# Tuning a nanobody against a mycobacterial DUF4326 protein

The nanobody covers a surface of helices and loops on a DUF4326 domain-containing protein from Mycobacterium avium complex. The helices present hydrophobic side chains among charged ones, and a neighboring loop is rich in aspartate.

Target sequence: MPERIQRRRVKGFVMPVEAIYVGRPTIFGNPWKVKHGFEVDGPGLYFLGDGYHDADDIDTAHQFAADLYREWLEQGSNSRALACRRIDETAVDRDALDRRRRRILGQLPSLRGRDLACWCPPGLACHGDVLLELANQEVSIGGL

Starting nanobody: EVQLVESGGGLVQAGGSLRLSCVASGIILEEHTMAWYRQPPGNERDWVATIILWFTYYADSVKGRFTVSRDNAKNTLYLQMNSLEPEDTATYYCWDKRNKIWGQGTLVTVSS

Predicted complex (target, then binder):
Amino acid sequence: MPERIQRRRVKGFVMPVEAIYVGRPTIFGNPWKVKHGFEVDGPGLYFLGDGYHDADDIDTAHQFAADLYREWLEQGSNSRALACRRIDETAVDRDALDRRRRRILGQLPSLRGRDLACWCPPGLACHGDVLLELANQEVSIGGL
Amino acid sequence: EVQLVESGGGLVQAGGSLRLSCVASGIILEEHTMAWYRQPPGNERDWVATIILWFTYYADSVKGRFTVSRDNAKNTLYLQMNSLEPEDTATYYCWDKRNKIWGQGTLVTVSS
Repeated sequence: MPERIQRRRVKGFVMPVEAIYVGRPTIFGNPWKVKHGFEVDGPGLYFLGDGYHDADDIDTAHQFAADLYREWLEQGSNSRALACRRIDETAVDRDALDRRRRRILGQLPSLRGRDLACWCPPGLACHGDVLLELANQEVSIGGL
Repeated sequence: EVQLVESGGGLVQAGGSLRLSCVASGIILEEHTMAWYRQPPGNERDWVATIILWFTYYADSVKGRFTVSRDNAKNTLYLQMNSLEPEDTATYYCWDKRNKIWGQGTLVTVSS
């Protein structure tokens, strides 16, 4: 079973040869990121200030970032984070995000059966979990 | 001025259901991260559930039994509690993360 691997910058860590790194700055990186104080920041969020999960909620912050990533890949510009009418239109480049989404979806077959590496600690949700699921499922996403 | 007013608490037998409400004024609930907490008698407040935009997240102890929802037209947050157990007995609070404001709480008592 392919799995998510934590990439670590410590002495002695070696990335497995067969693993694919899916963090930033690759196209696979999550546009929504968890910051200090367990805030989630990214397209469609910063005008609302909604990254303020700080009370015992690191798991929730990471799950929220992963859920935004999944919705974006599944719904594109119809995702609720990007369709929110309160978003400053000049602060979010929806066309660039949609082009990147399409590239990710087109590359899902190359991820099938491969371990995926990101920085997120084990036990926390990550966009790598979303990619693992989507790349190894039997059914198409978004009518692909 | 931001105010949160909880209601809907009461006495219920184990296995029963209750729906709690949190009516907000001074904010638009949809734009805020909101949470439910509960304080069992003699204990500290415990996290129950959070709603961020349209995503909901739950403590393990309530998953599958409790559901958070929001009625934007009424600016009201709900907590639907099903399959209640005596250990769910607590004062329930809604919490606005952005303003760090609690409501006054509503007492839920679950009898065996």

None of these binders was made or tested, so every structure and binding effect is a prediction. Numbering is sequential along each chain and follows no antibody scheme. Each candidate is built from, and compared with, the parent: the best design so far.

## 1. T33S/F55L/R98D

Binder Thr33 rests on target His53, Phe55 on target Phe64, Asp67, Leu68 and Glu71, and Arg98 grazes target Leu48.

The mutations are predicted to be tolerated, with no clear gain, and the parent stays. In a shifted pose, Ser33 hydrogen-bonds to target His53, Leu55 covers less helix, and Asp98 meets target Leu48 and Gly49. Losses, including binder Glu31's salt bridge, may offset the gains.

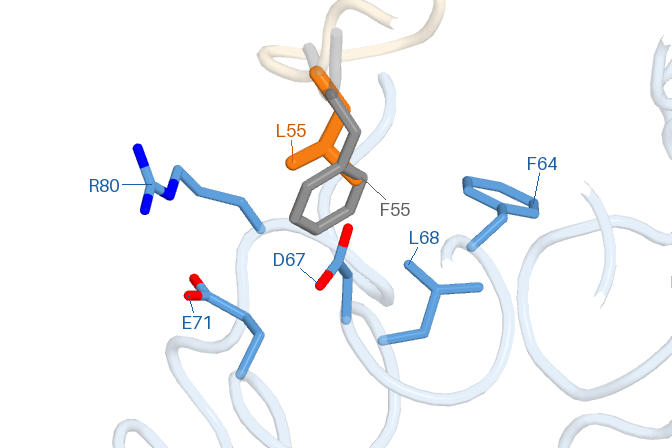
F55L near target Phe64 and Leu68, with the old side chain gray, the new one orange and target residues blue. Dashes in these pictures mark polar contacts in a single prediction; a bond that most other predictions lack is treated as absent in the text.

## 2. I52A/F55Y/Y57L

Binder Ile52 touches target His53 and Phe64, and Phe55 lines the helix. Tyr57 lies against target Thr60, Gln63 and Phe64 and hydrogen-bonds to Asp67.

This candidate is predicted to bind far worse. No reliable pose emerges, so explanations are tentative, but leucine cannot supply tyrosine's ring or hydrogen bond.

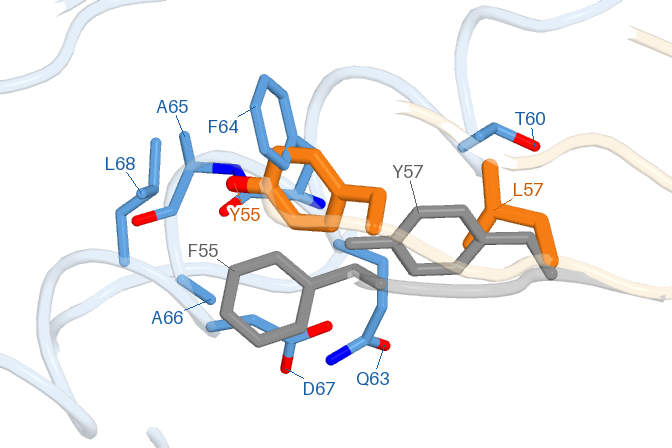
F55Y/Y57L overlaid on the parent's pose, near target Phe64 and Asp67.

## 3. T33S/L53S/Y57L

Binder Thr33 contacts target His53, while Leu53 and Tyr57 share target Phe64.

Binding is predicted to weaken greatly, and the pose is uncertain. Stripping hydrophobic cover from that phenylalanine is a plausible cause.

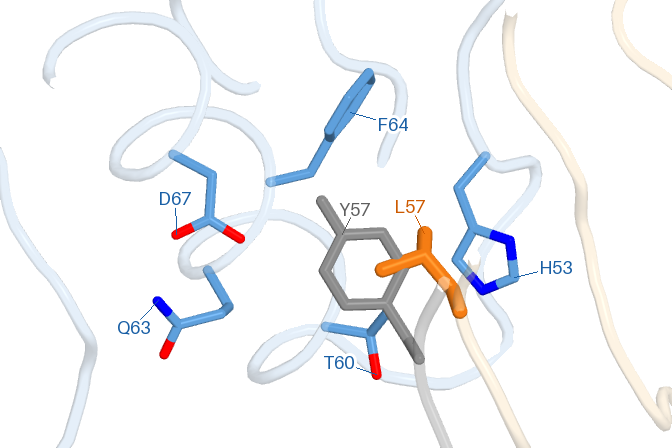
Y57L beside target Thr60, Gln63, Phe64 and Asp67.

## 4. H32V/I52L/L53Y

Binder His32 has no steady partner, and Ile52 and Leu53 both touch target Phe64.

The combination is predicted to bind worse. Reshaped or bulkier side chains may fit poorly here, though no dependable pose shows this.

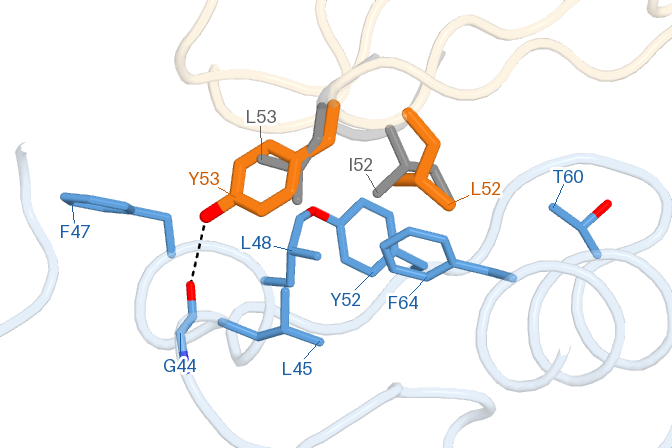
I52L/L53Y near target Phe47, Leu48 and Phe64.

## 5. I52V/W54P/Y57R

Binder Ile52 and Tyr57 contact target Phe64. Trp54 hydrogen-bonds to target Glu71 and leans on Arg80 and Ala81.

These mutations are predicted to be severely damaging, leaving no convincing pose. Two aromatic side chains disappear, and proline may distort the binder's CDR2 loop.

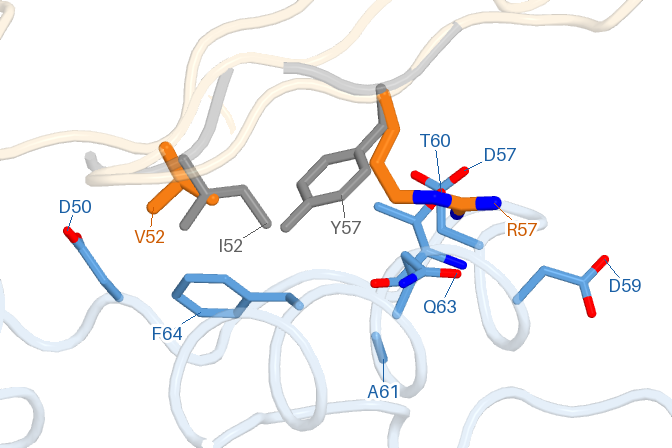
I52V/Y57R overlaid on the parent's pose, near target Thr60 and Phe64.

## 6. F55L/Y57P/K97S

Binder Phe55 and Tyr57 line the helix, while Lys97 lies along target Tyr52 and His53 and forms a salt bridge with Asp54.

Predicted binding is far worse, with the placement unresolved. Serine gives up the charge pairing, and proline probably disturbs both packing and backbone.

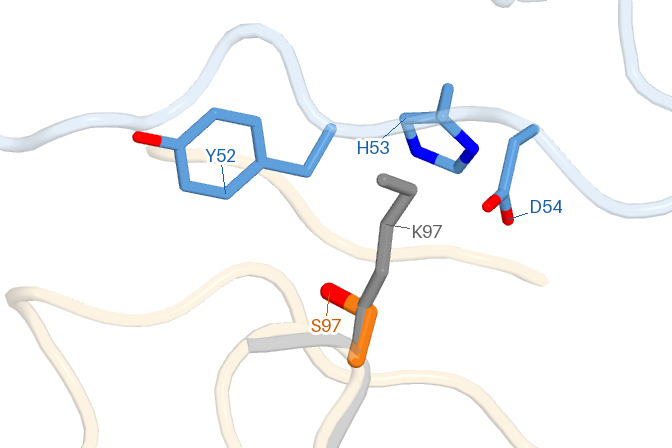
K97S overlaid on the parent's pose, beside target Tyr52, His53 and Asp54.

## 7. L53G/W54Y/Y57L

Binder Leu53 and Tyr57 meet target Phe64, and Trp54 reaches target Glu71, Arg80 and Ala81.

The set is predicted to weaken binding sharply. New contacts cannot be assigned, but all three side chains shrink, suggesting lost packing.

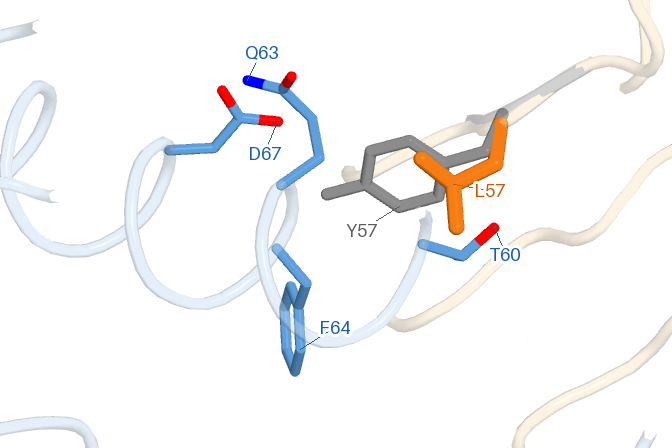
Y57L overlaid on the parent's pose, near target Phe64 and Asp67.

## 8. E31D/H32N/T33S

In the binder's CDR1, Glu31 touches target Leu48 and pairs with Arg86. His32 lacks a steady contact, and Thr33 rests on target His53.

This candidate is predicted to bind better and becomes the parent. Asp31 keeps glutamate's contacts, Asn32 remains unengaged, and Ser33 hydrogen-bonds to the backbone of target Asp54. Binder Lys97 also gains contact with target Asp56. A closer fit to the acidic loop may explain the benefit, although no mutation is isolated.

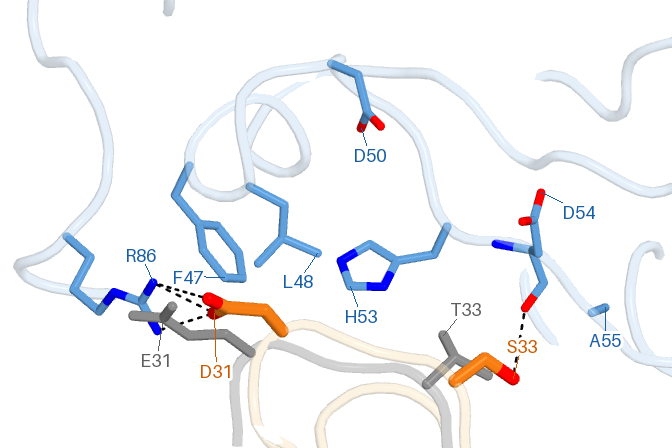
E31D/T33S near target Leu48, His53, Asp54 and Arg86.

## 9. S33Q/T50I/Y57F

Binder Ser33, Thr50 and Tyr57 hydrogen-bond to the target's Asp54 backbone, Asp56 and Asp67, respectively.

The changes are predicted to be very damaging, and no trustworthy pose results. Each removes a hydroxyl, so lost hydrogen bonds are a likely cause.

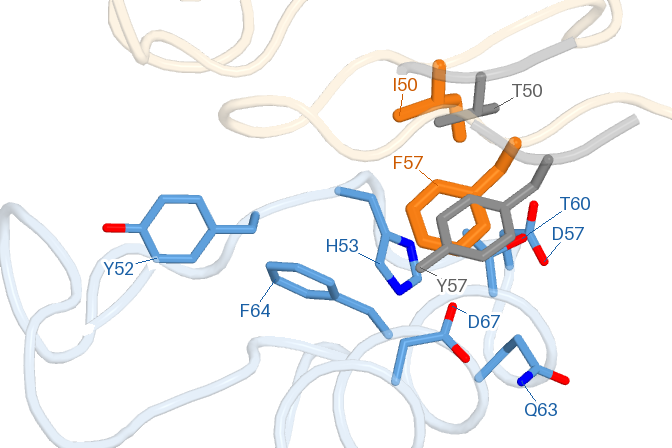
T50I/Y57F near target His53, Phe64 and Asp67.

## 10. S33L/A35N/I52K

Binder Ser33 bonds to the target's Asp54 backbone, Ala35 brushes target Asp56, and Ile52 sits against target His53, Ala55 and Phe64.

Much weaker binding is predicted, without a settled pose. Leucine may crowd the loop, while lysine brings charge to a largely hydrophobic contact.

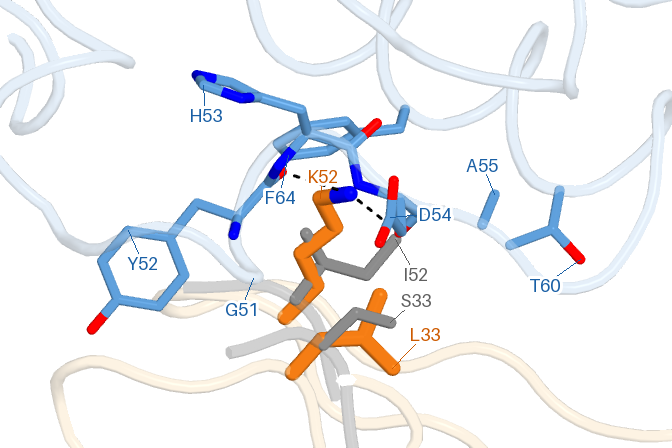
S33L/I52K beside target His53, Asp54 and Phe64.

## 11. E30Y/A35E/W54Y

Binder Glu30 has no stable partner and Ala35 only skims target Asp56. Trp54 engages target Glu71, Arg80 and Ala81.

This candidate is predicted to bind far worse. Its placement is unclear, but Glu35 could repel the acidic loop, and tyrosine may not match tryptophan's fit.

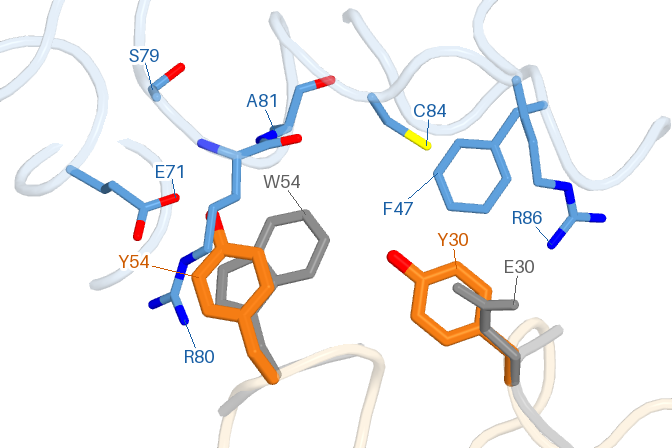
E30Y/W54Y overlaid on the parent's pose, near target Glu71, Arg80 and Arg86.

## 12. I52V/F55L/R98D

Binder Ile52 touches target His53, Ala55 and Phe64, and Phe55 spans the helix from target Phe64 to Glu71. Arg98 pairs with target Asp50 and bonds to the Tyr52 backbone.

The mutations are predicted to be advantageous, and all pass into the new parent. Val52 keeps target His53 and Phe64, Leu55 keeps target Phe64, Asp67 and Leu68, and Asp98 settles against target Leu48 and Gly49. The pose shifts, with binder Asp31 trading its salt bridge for contact with target Phe47 and Cys84.

Smaller side chains may let the binder reseat. F55L/R98D brings no net gain in candidate 1, so Val52 or the altered CDR1 probably matters too.

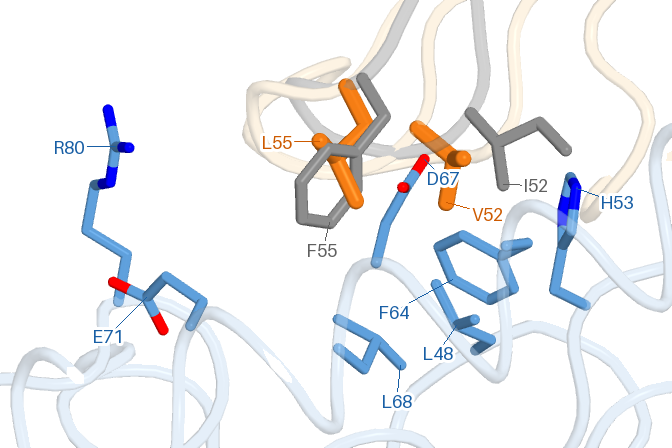
I52V/F55L near target His53, Phe64, Asp67 and Leu68.

## 13. D31N/L53I/W54I

Binder Asp31 touches target Phe47 and Cys84, and Leu53 touches target Phe47, Phe64 and Ala81. Trp54 spreads over target Leu68, Glu71, Arg80 and Ala81.

A large loss of binding is predicted, and the pose is undetermined. Isoleucine probably cannot replace tryptophan's broad face, though the other mutations may contribute.

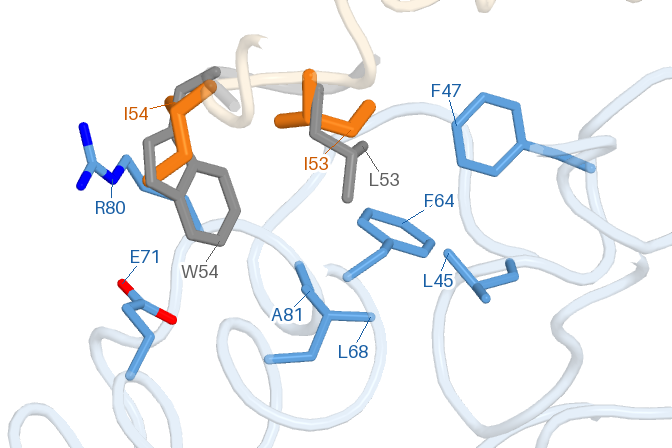
L53I/W54I overlaid on the parent's pose, near target Phe47, Phe64 and Arg80.

## 14. L53A/W54F/K100F

Binder Leu53 and Trp54 meet around target Ala81, and Lys100 forms a salt bridge with target Asp50.

The trio is predicted to weaken binding greatly. No credible pose remains; reduced packing and a lost charge pair could both be responsible.

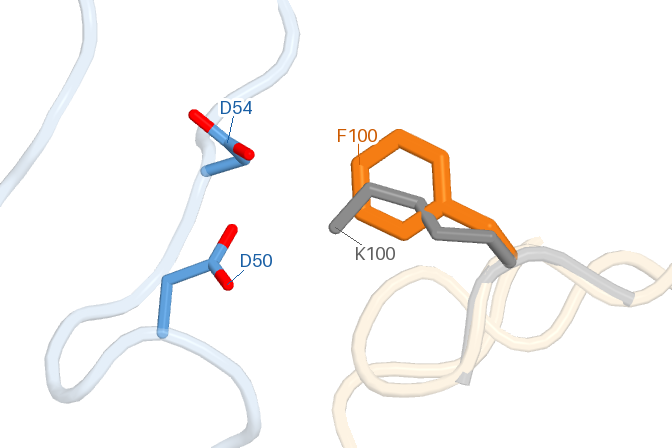
K100F overlaid on the parent's pose, beside target Asp50 and Asp54.

## 15. N32H/V52I/D98R

These mutations restore starting residues. In the parent, Asn32 now hydrogen-bonds to target Arg86, Val52 touches target His53 and Phe64, and Asp98 meets target Leu48 and Gly49.

The reversal is predicted to be strongly damaging. His32 merely grazes target His53, Ile52 keeps valine's partners, and Arg98 regains target Asp50. Binder Leu53 loses target Ala81, and Lys97 loses its bond to the target backbone. Other contacts return, so the size of the drop is not well explained. These residues' value apparently depends on their neighbors.

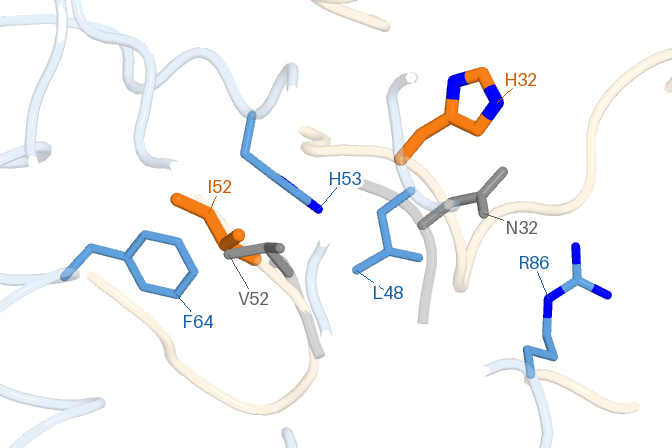
N32H/V52I near target His53, Phe64 and Arg86.

## 16. V52F/K97R/D98K

Binder Val52 contacts target His53 and Phe64, and Asp98 contacts target Leu48 and Gly49. Lys97 bonds to the target's Asp54 backbone and pairs with Asp56.

This candidate is predicted to bind far worse, with no clear pose. All three side chains grow, so crowding may outweigh any added attraction to the acidic loop.

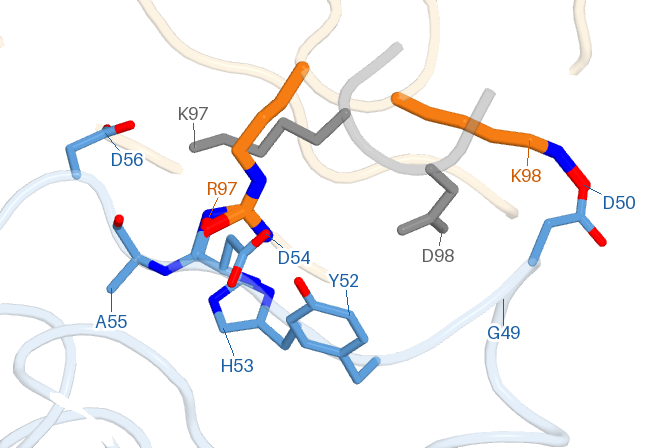
K97R/D98K overlaid on the parent's pose, near target Asp50, Asp54 and Asp56.

## What this target wants

Candidate 12 is the best design, carrying E31D/H32N/T33S/I52V/F55L/R98D. It is predicted to bind far better than the starting nanobody, with moderate confidence in the modelled interface.

Final sequence: EVQLVESGGGLVQAGGSLRLSCVASGIILEDNSMAWYRQPPGNERDWVATIVLWLTYYADSVKGRFTVSRDNAKNTLYLQMNSLEPEDTATYYCWDKDNKIWGQGTLVTVSS

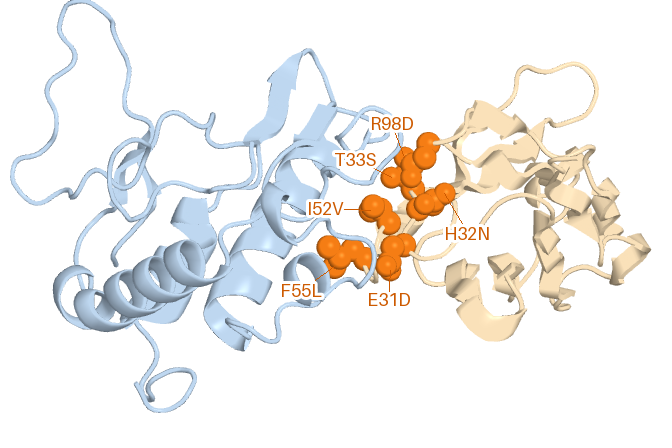
The final complex, with the target pale blue, the binder pale orange and side chains that differ from the start as orange spheres.

The predictions favor a hydrophobic CDR2 around target Phe64: compact Val52 and Leu55, together with Leu53, a broad Trp54, and Tyr57, whose hydroxyl can reach target Asp67. Along the acidic loop they favor small hydrogen-bonding residues and well-placed lysines. Binder Ser33 meets target His53, Thr50 and Lys97 join framework Trp47 at target Asp56, and Lys100 pairs with target Asp50. Short polar side chains suit binder positions 31, 32 and 98.

The predictions argue against combinations that replace binder Leu53, Trp54, Tyr57 or those lysines, or add bulk at positions 33, 35 or 52. Because the mutations always come in groups, each single-position preference remains an inference.